# Mutating an antibody Fv against ThiS

The starting design was an antibody Fv against ThiS, a thiamine biosynthesis protein from Lederbergia lenta.

Target: MQIVLNGKMQEIPIEVTRVKELIHFLSLNKDLAIVEQNGRILGRSEWSEMEITDNDHFEIVQFVGGG

Starting design: VH: QVQLVESGPALVKPTQTLTLTCSFSGFSLSTSYYAVSWIRQPPGKALEWLALIFWNDNKFYSSSLKTRLTISKDTSKSQVVLTMTNMDPVDTATYYCARIGLGTFSEEDGLDLWGRGTLVTVSS VL: QPVLTQPPSASGTPGQRVTISCSGSSSDPGLIGLSWYQQVPGTAPKLLIYGDNSRASGVPDRFSGSKSATSASLAISGLQSEDEADYYCAALHQEEDIYVVFGGGTKLTVL

Predicted structure:
Amino acid sequence: MQIVLNGKMQEIPIEVTRVKELIHFLSLNKDLAIVEQNGRILGRSEWSEMEITDNDHFEIVQFVGGG
Amino acid sequence: QVQLVESGPALVKPTQTLTLTCSFSGFSLSTSYYAVSWIRQPPGKALEWLALIFWNDNKFYSSSLKTRLTISKDTSKSQVVLTMTNMDPVDTATYYCARIGLGTFSEEDGLDLWGRGTLVTVSS
Amino acid sequence: QPVLTQPPSASGTPGQRVTISCSGSSSDPGLIGLSWYQQVPGTAPKLLIYGDNSRASGVPDRFSGSKSATSASLAISGLQSEDEADYYCAALHQEEDIYVVFGGGTKLTVL
Repeated sequence: MQIVLNGKMQEIPIEVTRVKELIHFLSLNKDLAIVEQNGRILGRSEWSEMEITDNDHFEIVQFVGGG
Repeated sequence: QVQLVESGPALVKPTQTLTLTCSFSGFSLSTSYYAVSWIRQPPGKALEWLALIFWNDNKFYSSSLKTRLTISKDTSKSQVVLTMTNMDPVDTATYYCARIGLGTFSEEDGLDLWGRGTLVTVSS
Repeated sequence: QPVLTQPPSASGTPGQRVTISCSGSSSDPGLIGLSWYQQVPGTAPKLLIYGDNSRASGVPDRFSGSKSATSASLAISGLQSEDEADYYCAALHQEEDIYVVFGGGTKLTVL
């Protein structure tokens, strides 16, 4: 299965089916991550429920600072 | 150089709608991973967050004030606008806009920049 | 109830080390990206620390941030009279909605 991650095509394993698993697969620090799926920023409580669909568009960024 | 400047009325009457504009330069709020936030500070009191808008136009509001607030951006004018309805004397504060830096996991510049603030007085 | 709790005041003498605590950030899994701000009276807040423990550009080494499982703190070593200011911790909360949380602020007095 493939997705668009931060503007680049990314192949992901078939066992990665939820956003929470994608964060783990990418070895990202979940305590800093902000996830946008198909134009919508997800609340953290949604990560375990939101399914990944083939060709989904993700922007995953980290909160660095600010008010 | 990166800069944010707040503008709007210094004095409003109770029940009026406040409109504040954050004019910014030196970054894009559409093609770069930034957000812009509004914060206020009543005289002698703590900072209170109001709202934010992300580069992708996602918007979030303080839960206690969300029925009174609207945030929007005009990327062609490099502006973020906040409106707040039904102003009351307790809303007297300095209002700030501030940039929130959001890096991809390959960037490490902690970017936070505040405007100078604008004092809004609500009086009868 | 506030999510981030700070002592209302702190004090020290020049040259000493002072710490300011920020409680609530370690116990709430929705809070991310702890930051610290300095506000000199009559000015806008200035970012000191971001990402829990990283110093913002131009901030002296004597400012440091730390975060443990139970609390977070800002430390100022080699205290100087110019450090007299209000200090705020802040974080992003993203469990259901996304919003910014500020601590109540700490007034630091240099004696």

Numbering runs sequentially along each chain. Nothing was assayed: all structures and effects on binding are model predictions.

The target's C-terminal tail, V64 to G67, lay between the heavy and light chains. Heavy CDR-H3 ran alongside target V61 to V64, CDR-H2 covered target I34, E36 and I41, and light CDR-L3 reached target R44 and S45. Each mutant was compared with the reference, meaning the best design so far.

## 1. Heavy L102->V

Heavy L102->V had no appreciable effect on predicted binding. Leucine had rested against target V61 and F63, while the shorter valine reached only V61. Keeping a hydrophobic side chain on V61 was apparently enough. The starting design remained the reference.

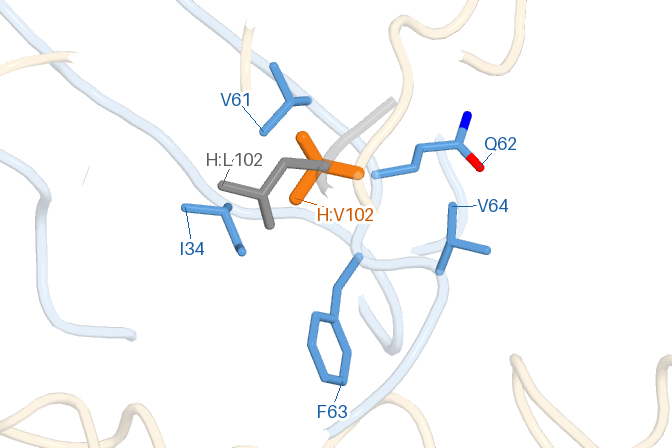
Heavy L102->V near target V61 and F63, with the old side chain gray, the new one orange and target residues blue. These views use one predicted model apiece and draw its polar contacts as dashes; some don't hold up in repeat predictions, and the text doesn't count them.

## 2. Heavy G101->P / light L92->M

For the heavy G101->P / light L92->M mutant, the interface was predicted to bind far worse. Heavy G101 had made a backbone hydrogen bond with target V64, and light L92 had touched target I34 and F63. The mutant could not be placed reliably. Proline lacks an amide hydrogen and restricts the backbone, making it a plausible but unproven culprit. Neither mutation was kept.

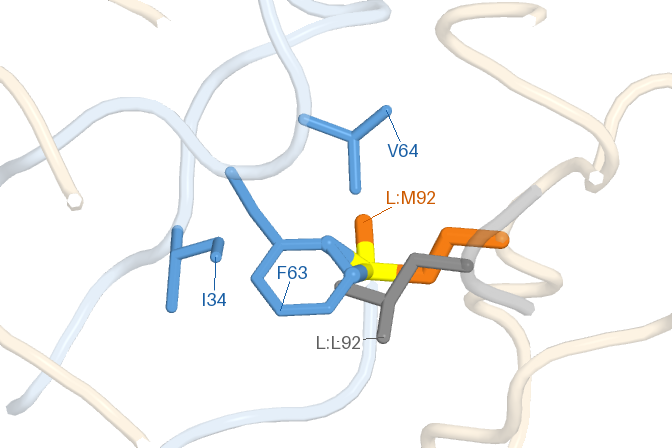
Light L92->M with target I34, F63 and V64.

## 3. Heavy G110->Y

The prediction for heavy G110->Y was that binding went up. Glycine had made no consistent contact, and tyrosine only grazed target V64, while heavy L102 lost touch with target F63. These contacts hardly explain the gain. This mutant became the reference.

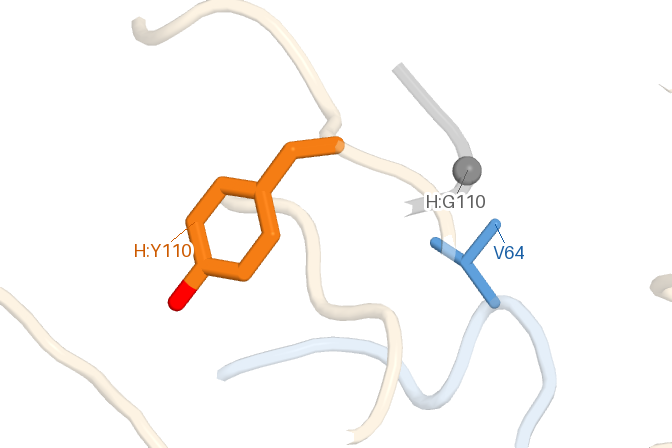
Heavy G110->Y beside target V64.

## 4. Heavy D109->E / light Q94->N

Heavy D109->E / light Q94->N improved predicted binding. Heavy E109 lay against target V64, as the aspartate had. Light N94 kept glutamine's hydrogen bond to the backbone of target A33, added one to the backbone of target R44 and packed against that arginine. Light E95 also gained a salt bridge to R44. The shorter amide may have let CDR-L3 fit more closely, although neither mutation was tried alone. Both were carried forward.

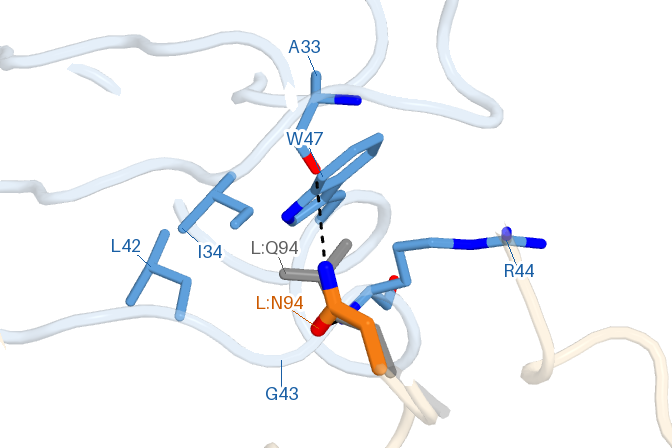
Light Q94->N among target A33, I34, R44 and W47.

## 5. Heavy N58->W

With heavy N58->W, the interface was expected to bind much worse. Asparagine had touched target I41 and hydrogen bonded to the backbone of target G39 and I41. Tryptophan instead spread over target I34, E36, I41 and E59, with a hydrogen bond to E36. Its neighbors lost out: heavy Y33 and W55 gave up hydrogen bonds to target E59 and E36, respectively, and heavy F54 left target I41. In this background, those losses may have outweighed the wider coverage. The reference stood.

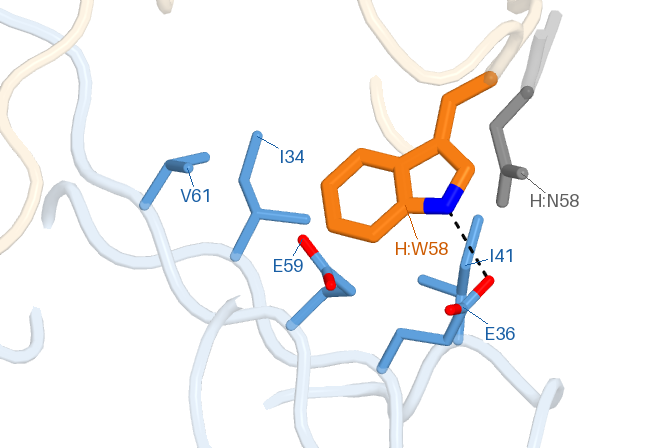
Heavy N58->W near target I34, E36, I41 and E59, with the old binder overlaid on the new pose.

## 6. Heavy S37->H / S106->H

The call for heavy S37->H / S106->H was a steep drop in predicted binding. Heavy S37 had hydrogen bonded to the backbone of target G67, but histidine made no lasting contact. Heavy position 106 stayed off the target either way. Heavy I39 and G101 also lost contacts with the target's tail, suggesting that histidine fitted poorly where the tail ended. The pair was discarded.

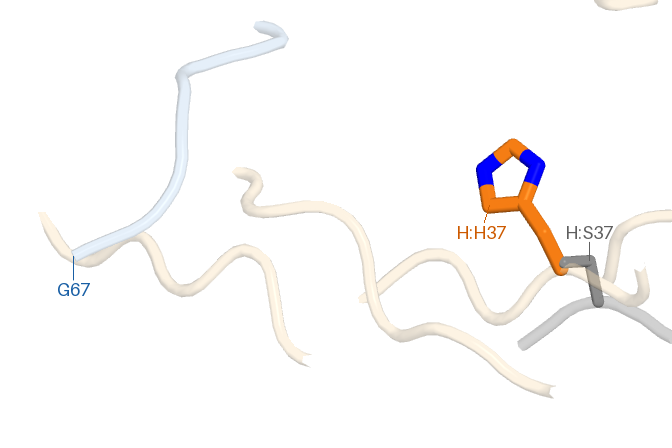
Heavy S37->H beside target G67.

## 7. Light I32->S / Y50->R

Light I32->S / Y50->R greatly weakened predicted binding. Light I32 had sat against target D31 and L32, and light Y50 against target V64. No dependable pose emerged for the mutant. Replacing both packing side chains with polar ones may have cost hydrophobic contact, but their separate effects are unknown. The reference was unchanged.

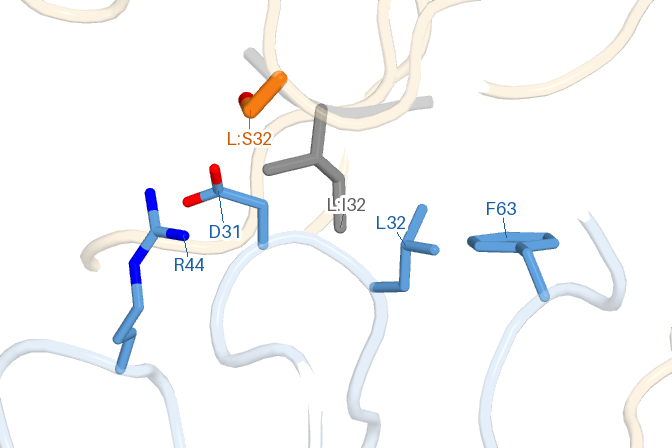
Light I32->S near target D31, L32, R44 and F63.

## 8. Heavy F60->N / light G33->N

For the heavy F60->N / light G33->N mutant, modelled binding was far worse. Heavy F60 had covered target I41, while light G33 had just brushed target L32 and F63. The mutant's placement was uncertain, so its contacts could not be read. Losing the aromatic ring or pushing an amide toward hydrophobic residues could each have hurt. Neither mutation was retained.

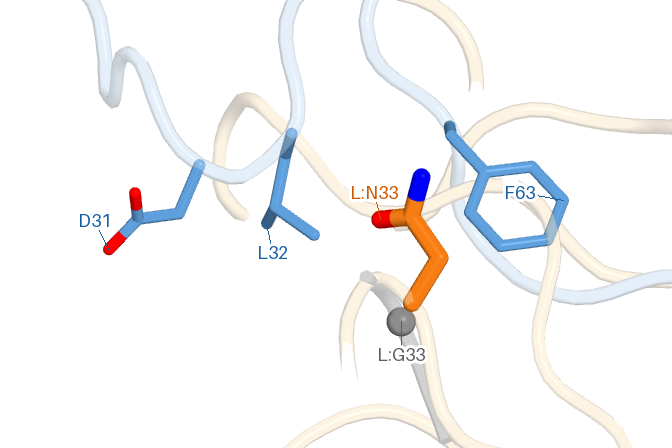
Light G33->N near target D31, L32 and F63, with the mutant overlaid on the earlier design's pose.

## 9. Heavy N58->W / Y110->G / D112->E

For heavy N58->W / Y110->G / D112->E, predicted binding went up. Heavy W58 again traded asparagine's backbone hydrogen bonds for coverage of target I34, E36, I41 and E59 and a bond to E36. Restoring heavy G110 removed a glancing contact with target V64. Heavy D112 had merely packed against target G66, whereas the longer glutamate hydrogen bonded to its backbone. Heavy L52 and F54 also gained contact with target F63.

Since the tryptophan had fared badly alone, its effect seemed to depend on the accompanying mutations. All three entered the reference.

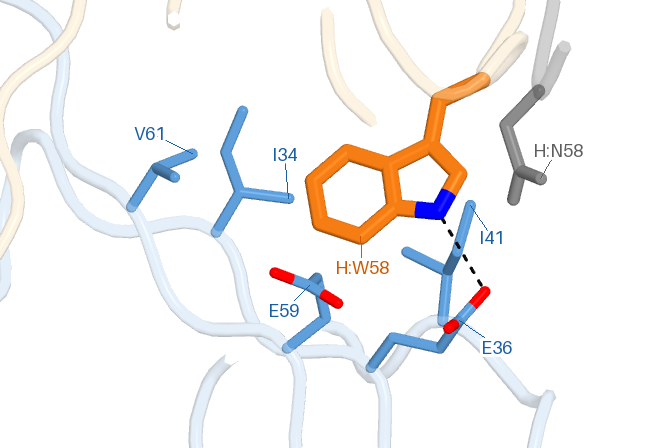
Heavy N58->W with target I34, E36, I41 and E59, the old binder superposed on the new pose.

## 10. Heavy W58->N / F105->E

Heavy W58->N / F105->E sharply weakened predicted binding. Heavy N58 exchanged tryptophan's broad footprint for the old backbone bonds to target G39 and I41. Heavy F105 had been lying against target L5 and L26, but glutamate found no stable partner. The pose moved, and heavy L52 and F54 left target F63. A charge probably suited the leucine patch poorly, though the reversion may also have contributed. The reference held.

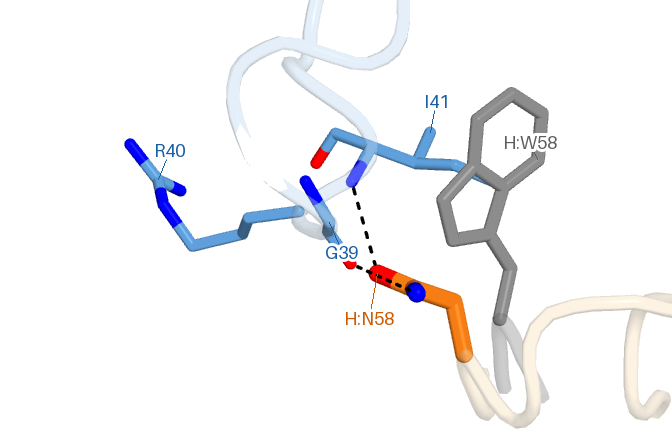
Heavy W58->N near target G39, R40 and I41, with the old binder overlaid on the new pose.

## 11. Heavy F105->G / L111->S

The heavy F105->G / L111->S mutant was predicted to bind better. Heavy G105 gave up the ring's packing on target L5 and L26 and only skimmed target L26 and L28. Heavy position 111 had no regular contact before or after, and heavy W55 lost target E59. The contacts do not account for the improvement, though CDR-H3 may have settled more easily with less bulk. Both mutations were carried forward.

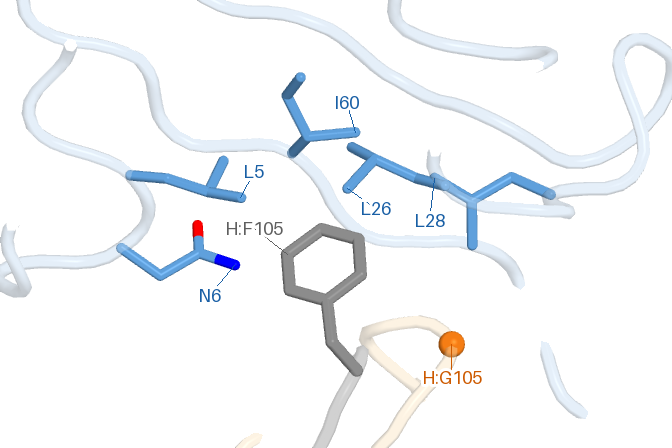
Heavy F105->G near target L5, L26 and L28.

## 12. Heavy T104->W

The computed result for heavy T104->W was that binding fell a long way. Threonine had lightly touched target N6, L28, I60 and V61, whereas tryptophan pressed against target L28, I60 and Q62. Meanwhile, heavy G101 and E112 lost their hydrogen bonds to the backbone of target V64 and G66, respectively. The large ring probably pushed CDR-H3 out of line with the tail. Threonine stayed.

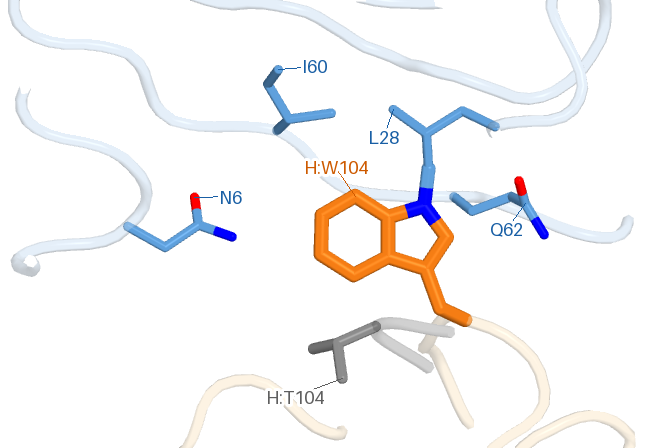
Heavy T104->W near target L28, I60 and Q62, with the old binder overlaid on the new pose.

## 13. Heavy S32->K / W58->N / E112->D

Heavy S32->K / W58->N / E112->D weakened predicted binding. Heavy K32 formed a salt bridge to target E59 where serine had made no persistent contact. Heavy D112 kept the bond to the backbone of target G66 and touched target G65. Heavy N58, however, held only target I41, without recovering its backbone bonds. The salt bridge may have been too little to offset the lost tryptophan coverage. None of the three was kept.

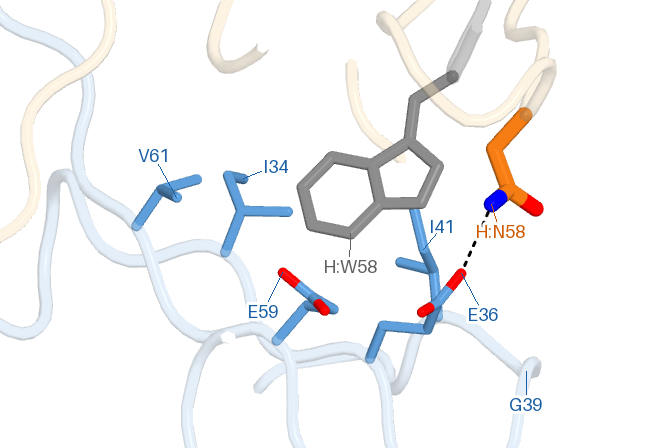
Heavy W58->N among target I34, E36, G39, I41 and E59.

## 14. Heavy S37->I / N56->S / F60->L

For the heavy S37->I / N56->S / F60->L mutant, the modelled interface bound far worse. Heavy I37 touched target G67 but could not replace serine's hydrogen bond. Heavy position 56 swapped a faint contact with target E59 for one with E36, and heavy L60 lost phenylalanine's hold on target I41. The pose shifted, and heavy W58 lost its packing on target I34 and its bond to target E36. Weakening both the tail anchor and the I41 patch probably contributed. The reference remained.

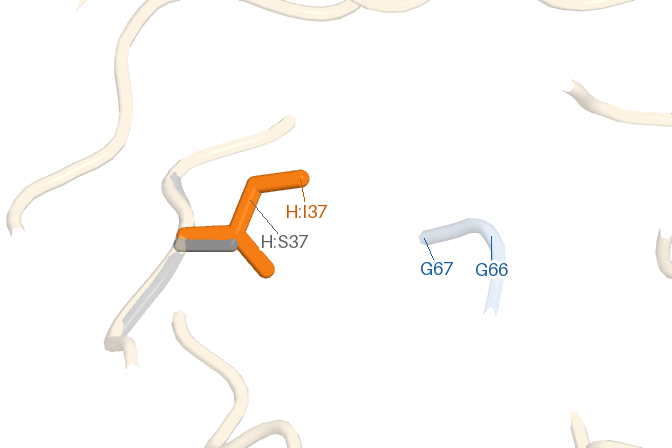
Heavy S37->I beside target G66 and G67, with the old binder overlaid on the new pose.

## 15. Heavy G101->N

For heavy G101->N, predicted binding was down. Glycine's backbone hydrogen bond with target V64 gave way to a marginal contact, and heavy G103 lost its backbone bond with target Q62 too. Adding a side chain here apparently disturbed the pairing of loop and target, which would also fit the earlier proline mutant. Glycine was retained.

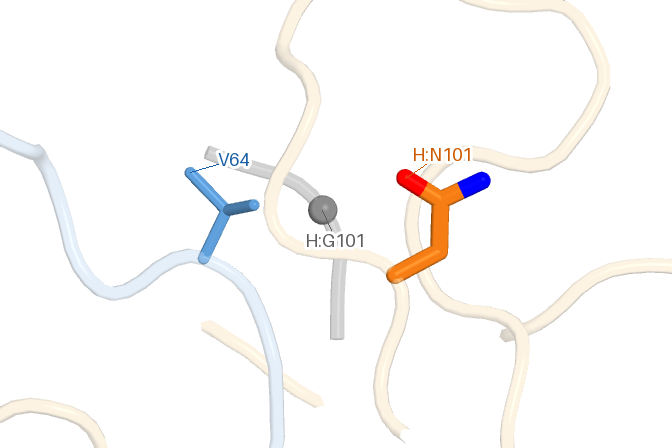
Heavy G101->N beside target V64.

## 16. Heavy S37->D / I100->T / G103->Q

Heavy S37->D / I100->T / G103->Q severely weakened predicted binding. Heavy Q103 preserved the backbone bond with target Q62 and added a side-chain bond to it. However, heavy D37 lost serine's bond to target G67, heavy T100 kept target F63 but lost G67, and heavy E112 let go of target G66. Aspartate may have been unwelcome near the target's terminal carboxylate, though no mutation was isolated. The reference stayed as it was.

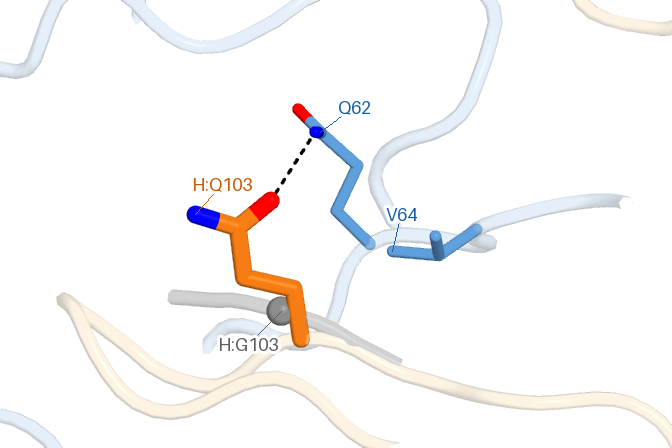
Heavy G103->Q with target Q62 and V64.

## The best design and what ThiS wants

The best design was mutant 11, which carried heavy N58->W / F105->G / D109->E / L111->S / D112->E and light Q94->N. It was predicted to bind far better than the start, with a confidently modelled interface.

Final design: VH: QVQLVESGPALVKPTQTLTLTCSFSGFSLSTSYYAVSWIRQPPGKALEWLALIFWNDWKFYSSSLKTRLTISKDTSKSQVVLTMTNMDPVDTATYYCARIGLGTGSEEEGSELWGRGTLVTVSS VL: QPVLTQPPSASGTPGQRVTISCSGSSSDPGLIGLSWYQQVPGTAPKLLIYGDNSRASGVPDRFSGSKSATSASLAISGLQSEDEADYYCAALHNEEDIYVVFGGGTKLTVL

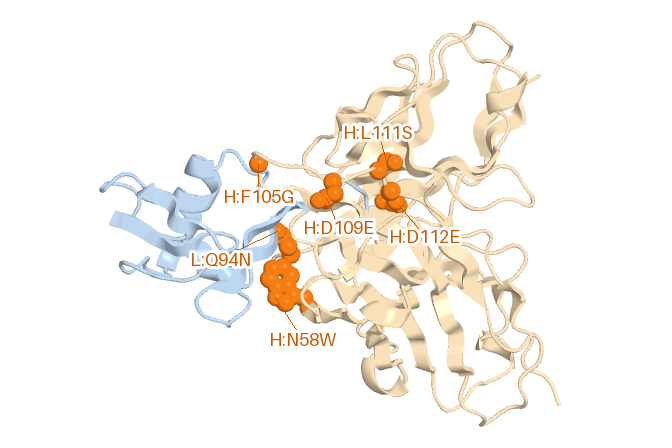
The whole final complex, with the target pale blue, the binder pale orange and side chains that differ from the start as orange spheres.

The predictions favored holding the target's Q62 to G67 stretch by its backbone. Glycines at heavy 101 and 103 paired with target V64 and Q62, while a small hydroxyl at heavy 37 and an acid at heavy 112 bonded to target G67 and G66. Every mutant that replaced heavy S37 fared far worse, although each carried other changes.

Beside the tail, the predictions favored hydrophobic cover for target I34, I41, V61 and F63, supplied by heavy F54, W55, F60, I100 and L102 and light L92 and I98. Valine also served at heavy 102, and tryptophan suited heavy 58 only in combination. Target R44 was well matched by a short amide at light 94 and an acid at light 95.

The predictions argued against a side chain at heavy 101 and bulk at heavy 104. Less certainly, they disfavored an acid at heavy 105 and polar replacements at heavy 60, light 32 and light 50. Extra contacts generally did not pay when they came at the cost of the hydrogen bonds holding the tail.